# Side-chain changes in an antibody Fv against Immunity protein 50

The target is Immunity protein 50 from Streptomyces.

Target sequence: MQIKCETWVPSHETRMLDLADIPLVYRDAKESASPTFTWNDLGDEVLIVVVGDDYSTVTLMREDTFYNLAISDSVDMREIQVSGDIAMWPEGQVLPRELGLEVLLRVPDVESLVREYRWEEQ

Starting Fv, numbered sequentially along each chain: VH: EVQLVESGGGLVQPGGSLRLSCAASGFTISFGSMHWVRQAPGKGLEWVASIKASSGYTSYADSVKGRFTISADTSKNTAYLQMNSLRAEDTAVYYCARGDGLGPPSYLMFTYWGQGTLVTVSS VL: DIQMTQSPSSLSASVGDRVTITCRASQSIGGFLAWYQQKPGKAPKLLIYSVKKLQSGVPSRFSGSRSGTDFTLTISSLQPEDFATYYCQQGDLSTGIFTFGQGTKVEIK

A model of the two together, with the target as the first chain:
């Protein structure tokens, strides 16, 4: 099983990583390169993890609906780097950096992710 | 209110050049992506080019690669399409478009559109 | 590259009819599919994104669904203002490449 790791700065680069390689690559990732980790990007269930220097975000698609992992109800907006863009993101859905890694390492067990975490529809 | 206003269309001979502008208001183009989509007379929609203004990443349809260049000037809140080596099949209404920026998958759609500018390539 | 094959190319219908338009992807595309409406002389208007999510202000008679690589736009009870051309569109998050279907013209019978 492989995870796609993309960086966007200075140029768009793609790596396919085995799950065992993810912790090192994830922890070495720099916000300045706009890193994104994607599991199953063309499948029926997709997990997308955006990584910043002190944050992460997690998006899950299943049953044709996109959800963001939420850790609070805050609707204040925060600027983050997403796939080479600047995006405005609800603060309650901007996560600790390590939470993104924890979730990423749980694929393909989407059912446990759905049970154990709070998800808000986009 | 988000508005996109295209300009720069007109009549040009094959092999010529033309630059289209898309003036944006109601948002800052440094957030998210800007796109050009064209429609030849009586035909369907064809995506042409996109730019992520913050990173400078660009993408192009195969039909225009090497001939067209998309760019953005964030100080003028304006995107551009430089069209070189124009051909008769480039004749179309050119629309400027933008996504909504609600999350990674949601900006893969075109929420806001201009009214288009006509480019005619004819001898 | 991903190809989007839309059918039918045109159809005739009466007010009140249920209308179904299909878009087939050449491979799996996940949830990155949108539907647009375009009236003559006007810019396209986003109707549905993420397969089935209605854009703000779009009437509930419009719906979207998927079965495998086949995506469907349904108008449950056609209204006079729905006579238009409809397009599907996919976008690739990684490549930044976008593809439209060829369009379906819905005409009054």
């Amino acid at each position: 099983m492989q995870i796609k790791c993309e960086t966007w700065v200075p140029s768009h680069e793609t790596r396919m990583l085995d799950l065992a390689d993810i912790p090192l690559v994830y922890r070495d990732a720099k916000e300045s390169a706009s890193p994104t980790f994607t599991w199953n990007d063309l499948g029926d269930e997709v997990l997308i993890v955006v990584v910043g220097d002190d944050y992460s975000t997690v998006t899950l698609m299943r049953e044709d609906t996109f959800y963001n992992l939420a850790i609070s109800d805050s609707v204040d907006m925060r600027e983050i780097q997403v796939s080479g863009d600047i995006a405005m993101w609800p603060e309650g859905q901007v996560l600790p950096r390590e939470l993104g890694l924890e979730v990423l390492l749980r694929v393909p067990d989407v059912e446990s992710l759905v049970r154990e975490y709070r998800w808000e529809e986009q | 209110e988000v508005q996109l206003v295209e300009s720069g269309g007109g009549l040009v001979q094959p092999g010529g050049s033309l630059r289209l502008s898309c003036a944006a208001s109601g948002f800052t183009i440094s957030f998210g992506s800007m796109h050009w989509v064209r429609q030849a007379p009586g035909k369907g929609l064809e995506w042409v080019a996109s730019i992520k203004a913050s990173s400078g990443y660009t993408s192009y349809a195969d039909s225009v690669k090497g001939r067209f260049t998309i760019s953005a000037d964030t100080s003028k809140n304006t995107a551009y399409l430089q069209m070189n080596s124009l051909r008769a099949e480039d004749t179309a209404v050119y629309y400027c478009a933008r996504g909504d920026g609600l999350g990674p998958p949601s900006y893969l759609m075109f929420t806001y559109w201009g009214q288009g500018t006509l480019v005619t390539v004819s001898s | 590259d991903i190809q989007m094959t839309q059918s039918p190319s045109s159809l005739s219908a009466s007010v009140g009819d249920r209308v179904t338009i299909t878009c087939r992807a050449s491979q799996s595309i996940g949830g990155f599919l949108a539907w647009y409406q375009q009236k003559p002389g006007k810019a396209p208007k986003l109707l549905i994104y993420s397969v089935k999510k209605l854009q703000s202000g779009v009437p509930s008679r419009f719906s979207g669904s998927r079965s495998g690589t086949d995506f469907t736009l349904t108008i449950s009870s056609l209204q006079p203002e729905d006579f238009a051309t409809y397009y599907c569109q996919q976008g690739d998050l990684s490549t930044g490449i976008f593809t439209f279907g060829q369009g379906t013209k819905v005409e009054i019978k």

All structures and binding outcomes here are computed predictions, with no measurements behind them.

## 1. VH G32, VH S55 and VL S50

This mutant combined G to S at VH position 32, S to K at VH position 55 and S to G at VL position 50. Predicted affinity declined sharply from the starting design.

VH S55, in CDR-H2, had lain against target G84 and hydrogen-bonded to its backbone. Lysine gave up those bonds and rested on target V9. VL G50 lost the serine's packing on target F66, while VH S32 only grazed target D85. The lost bonds may have mattered, but no change was isolated, and none was kept.

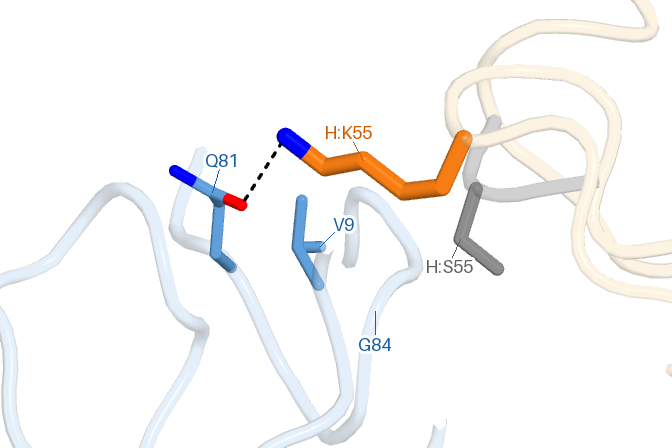
S to K at VH position 55 near target V9, Q81 and G84, with the old side chain gray, the new one orange and target residues blue. Dashes in these pictures mark polar contacts in a single prediction; a bond that most other predictions lack is treated as absent in the text.

## 2. VH S30

The change S to Y at VH position 30 was classed as strongly affinity-reducing in the prediction.

This CDR-H1 serine had only brushed target I86. The mutant could not be placed reliably on the target, so its contacts offered no explanation, though the ring may have been too bulky. Serine stayed.

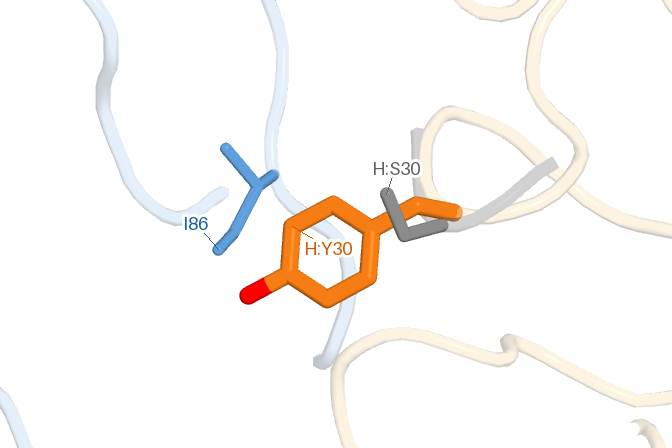
S to Y at VH position 30, beside target I86.

## 3. VL L93

With L to I at VL position 93, the modelled complex was likely looser than with the starting design.

The CDR-L3 leucine had packed on target I48, whereas isoleucine merely skimmed target E6 and W8. Isoleucine branches closer to the backbone, which probably cost it the reach for that hydrophobic contact. Leucine was retained.

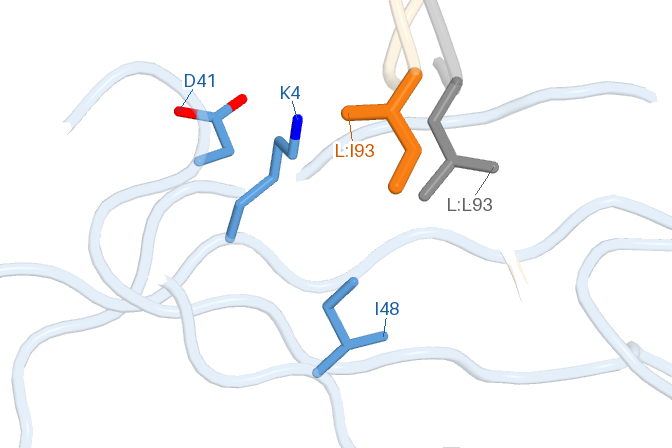
L to I at VL position 93, with target K4, D41 and I48.

## 4. VH K52, Y57 and Y107

For the mutant with K to W at position 52, Y to V at position 57 and Y to A at position 107, all in VH, predicted binding strength shrank greatly.

VH K52 had formed a salt bridge with target D85, bonded to the backbone of S83 and packed on W8 and G84. VH Y57 had covered target W8 and H12, and VH Y107 had touched V82. The changes removed a charge and two tyrosine rings, and no dependable pose emerged to separate their effects. All were dropped.

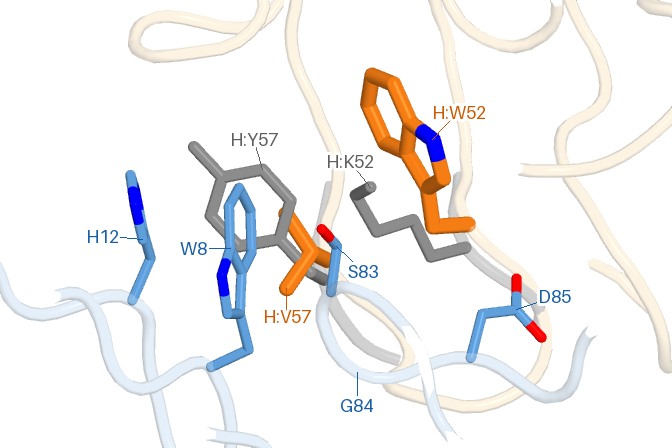
K to W at VH position 52 and Y to V at VH position 57, with target W8, H12, S83, G84 and D85.

## 5. VH Y57, VH Y107 and VL G31

This mutant carried Y to R at VH position 57, Y to K at VH position 107 and G to S at VL position 31. Computed affinity fell steeply from the starting design.

Positive side chains replaced the rings that had met target W8, H12 and V82, and serine added bulk where VL G31 had grazed target M61 and F66. The pose was again uncertain, so no single change could be blamed. The starting design stood.

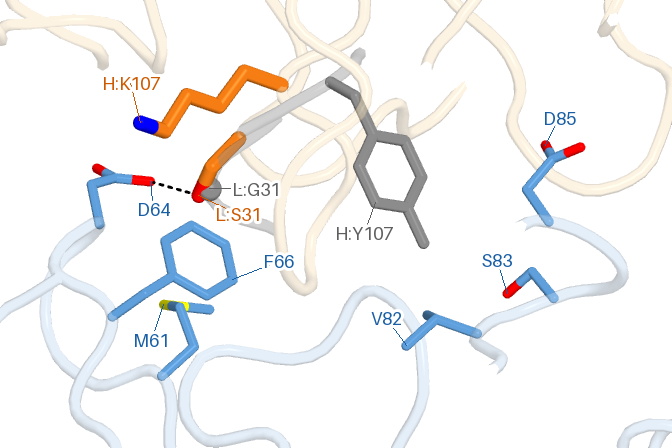
G to S at VL position 31 and Y to K at VH position 107, with target M61, D64, F66, V82, S83 and D85.

## 6. VH A53

The prediction classed A to S at VH position 53 as roughly affinity-neutral.

Both residues made only glancing contact with target D85, so the added hydroxyl apparently offered little. Neighbouring VH S54 lost a hydrogen bond to the backbone of target G84 without evident cost. The change was not adopted.

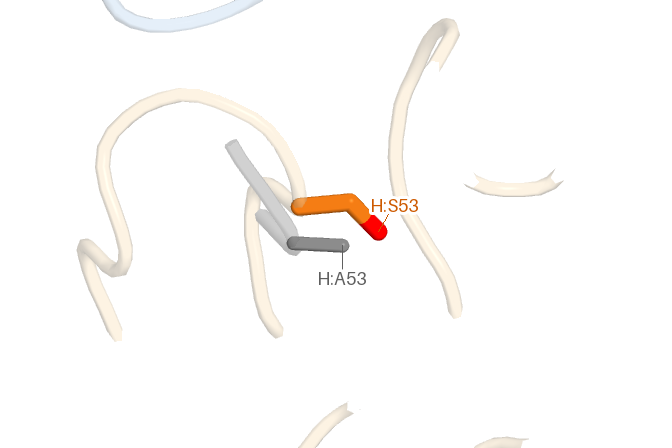
A to S at VH position 53, with no target residue near enough to be drawn.

## 7. VH F31, A53 and P104

With F to M at position 31, A to P at position 53 and P to F at position 104, all in VH, the modelled complex was likely tighter than with the starting design.

In CDR-H3, P104 had touched target I48 and V82. Phenylalanine kept both and reached V50, T59 and W89, a largely hydrophobic patch of strand residues well suited to an aromatic ring. VH M31 packed on target I86 and M88 instead of E79 and I86, and VH P53 made no lasting contact. F104 was a plausible source of the gain, but was never tested alone. All three changes entered the best design so far.

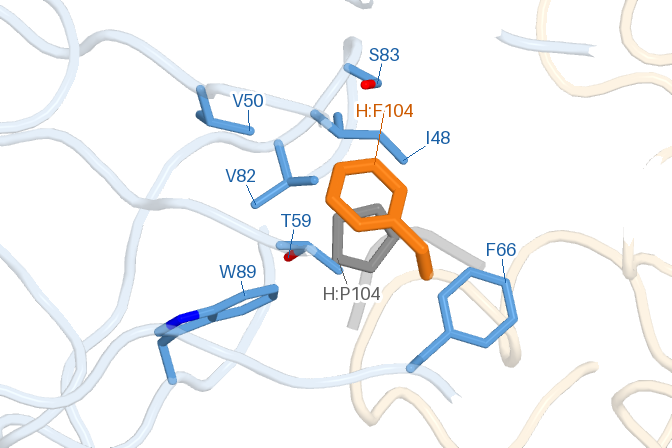
P to F at VH position 104, among target I48, V50, T59, F66, V82, S83 and W89.

## 8. VH S55

For S to G at VH position 55, computed binding strength dropped far below that of the best design so far.

Glycine kept the backbone-to-backbone hydrogen bond with target G84, but lost the side-chain bond and the packing. Other contacts went too, including VH F104 on target T59 and a backbone bond between VH G32 and target I86. Since the earlier lysine had also lost the hydroxyl's bond, serine appeared to anchor this target loop. It was kept.

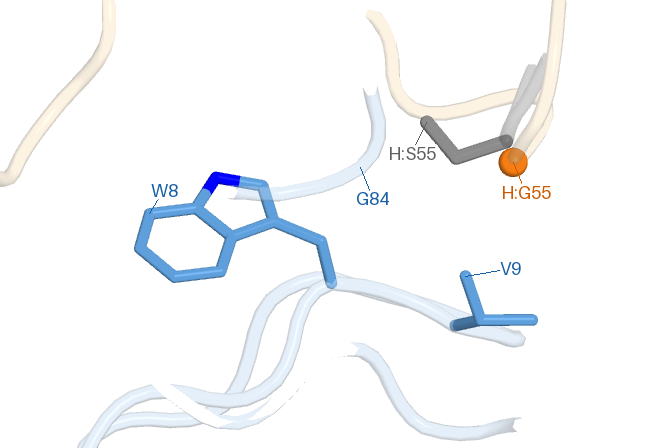
S to G at VH position 55, near target W8, V9 and G84.

## 9. VH Y107

With Y to F at VH position 107, predicted affinity improved over the best design so far.

This CDR-H3 tyrosine had hydrogen-bonded to the backbone of target V82 and packed on D85. Without the hydroxyl, the ring lay against V82, D85, I86 and A87. The broader packing apparently outweighed the lost bond, and F107 was carried forward.

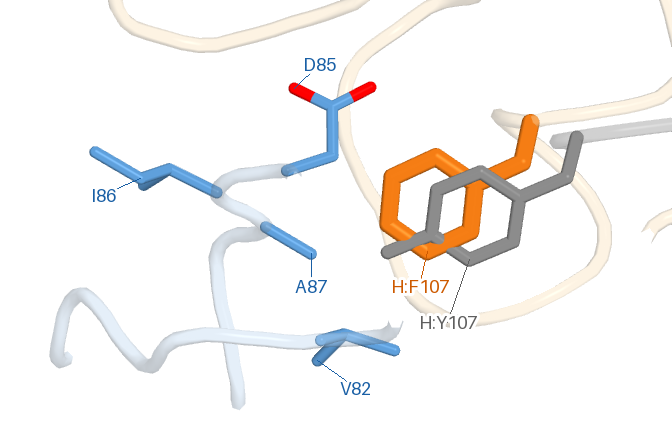
Y to F at VH position 107, against target V82, D85, I86 and A87.

## 10. VH L102

The change L to W at VH position 102 was classed as about affinity-neutral in the prediction.

Leucine had skirted target M77, M88 and Q122, while tryptophan packed on P90 and Q122. Elsewhere, VH F104 gained contact with target F66, but the backbones of VH G32 and S33 lost hydrogen bonds to target D85. Gains and losses may have cancelled, and leucine remained.

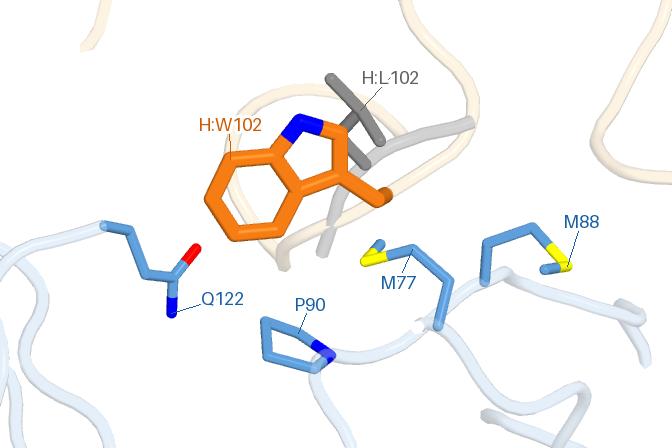
L to W at VH position 102, with target M77, M88, P90 and Q122.

## 11. VL I29

With I to G at VL position 29, the modelled complex was likely about as tight as with the best design so far.

This CDR-L1 isoleucine had scarcely reached target L42, and glycine made no persistent contact, suggesting that the side chain contributed little to the interface. The change was set aside.

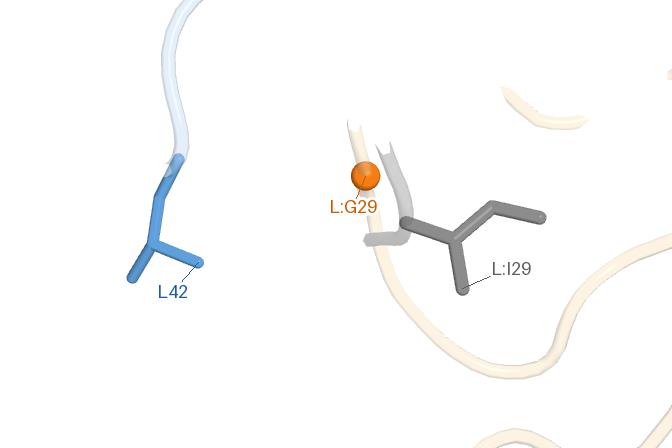
I to G at VL position 29, near target L42.

## 12. VL S50

For S to D at VL position 50, expected binding strength shrank greatly against the best design so far.

Aspartate still packed on target F66, as this CDR-L2 serine had, and VH F104 lost contact with target V50. These contacts hardly explained so large a fall. A negative charge beside an aromatic ring, near acidic target E63 and D64, was possibly unfavorable. Serine stayed.

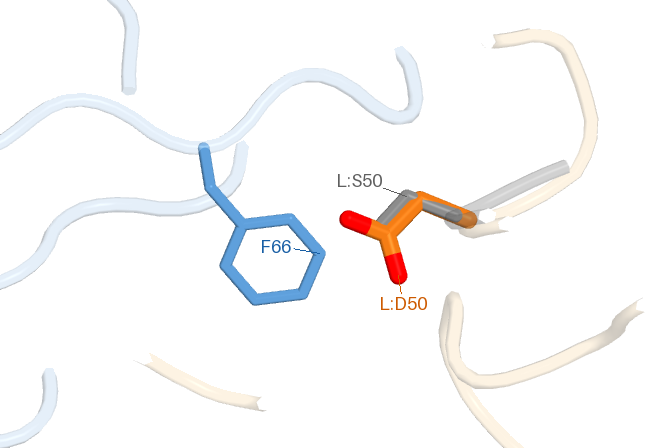
S to D at VL position 50, against target F66.

## 13. VH I29

With I to Y at VH position 29, computed affinity rose above that of the best design so far.

Isoleucine had made no steady contact, whereas tyrosine packed on target M88, whose flexible, sulfur-containing side chain pairs well with aromatic rings. VH S30 gained backbone and side-chain hydrogen bonds to target E79, and VH S54 gained a bond to Q81. VH M31 lost its packing on target E79 and M88, and VH G32 lost a bond to D85. The benefit probably came from both the ring and a resettling of CDR-H1. Y29 was carried forward.

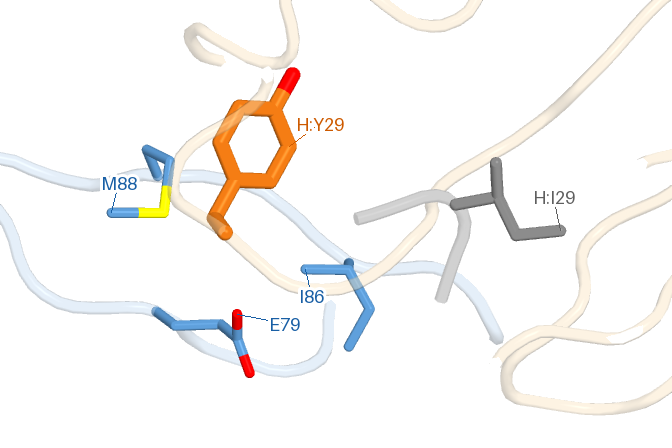
I to Y at VH position 29 with target E79, I86 and M88, the old binder overlaid on the new pose.

## 14. VH F107

The prediction classed F to R at VH position 107 as roughly affinity-neutral against the best design so far.

Arginine kept the packing on target V82 and A87. It traded packing on D85 and I86 for a salt bridge to D85 and a hydrogen bond to the I86 backbone. These polar contacts seemed to compensate for the ring without surpassing it, so phenylalanine stayed.

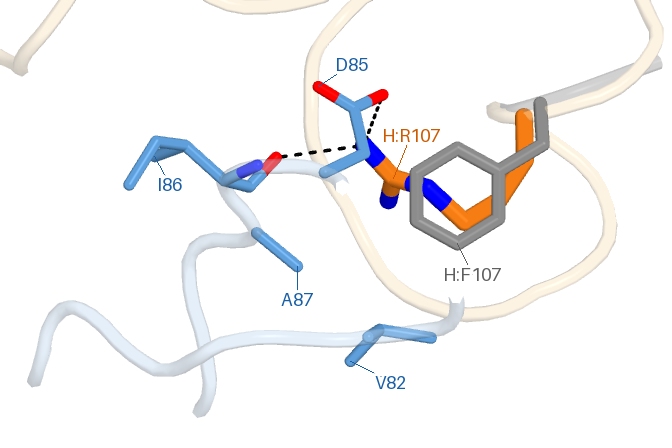
F to R at VH position 107, with target V82, D85, I86 and A87.

## The resulting design and what the target favors

The best design overall was mutant 13, with VH Y29, M31, P53, F104 and F107 and an unchanged VL. It was predicted to bind far better than the starting design, with a confidently modelled interface.

Final Fv: VH: EVQLVESGGGLVQPGGSLRLSCAASGFTYSMGSMHWVRQAPGKGLEWVASIKPSSGYTSYADSVKGRFTISADTSKNTAYLQMNSLRAEDTAVYYCARGDGLGFPSFLMFTYWGQGTLVTVSS VL: DIQMTQSPSSLSASVGDRVTITCRASQSIGGFLAWYQQKPGKAPKLLIYSVKKLQSGVPSRFSGSRSGTDFTLTISSLQPEDFATYYCQQGDLSTGIFTFGQGTKVEIK

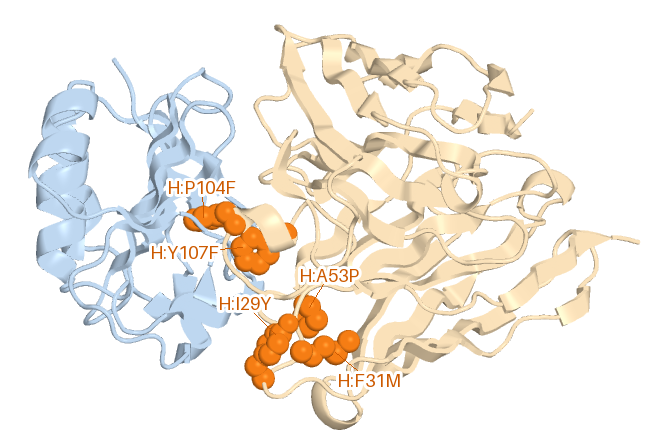
The whole final complex, with the target pale blue, the binder pale orange and side chains that differ from the start as orange spheres.

The predictions favored aromatic side chains on the target's strands: tyrosine at VH 29 on M88, phenylalanine at VH 107 along V82 and D85 to A87, and, with less direct evidence, phenylalanine at VH 104 on the patch around I48, V50 and W89. Arginine served about equally well at VH 107, where it paired with target D85. Small hydroxyl side chains were favored at VH 55, bonding to target G84, and at VH 30, bonding to E79.

VH K52 and Y57 held the region around target W8, although they were only changed in combination. In VL, the predictions favored a small, uncharged serine at position 50 against target F66 and leucine over isoleucine at 93. Untested VL K53 and R66 formed salt bridges with target E121 and D64.

The changes to avoid, by these predictions, were a bulky ring at VH 30, loss of the serine at VH 55, a negative charge at VL 50, and replacing both VH Y57 and Y107 alongside other changes.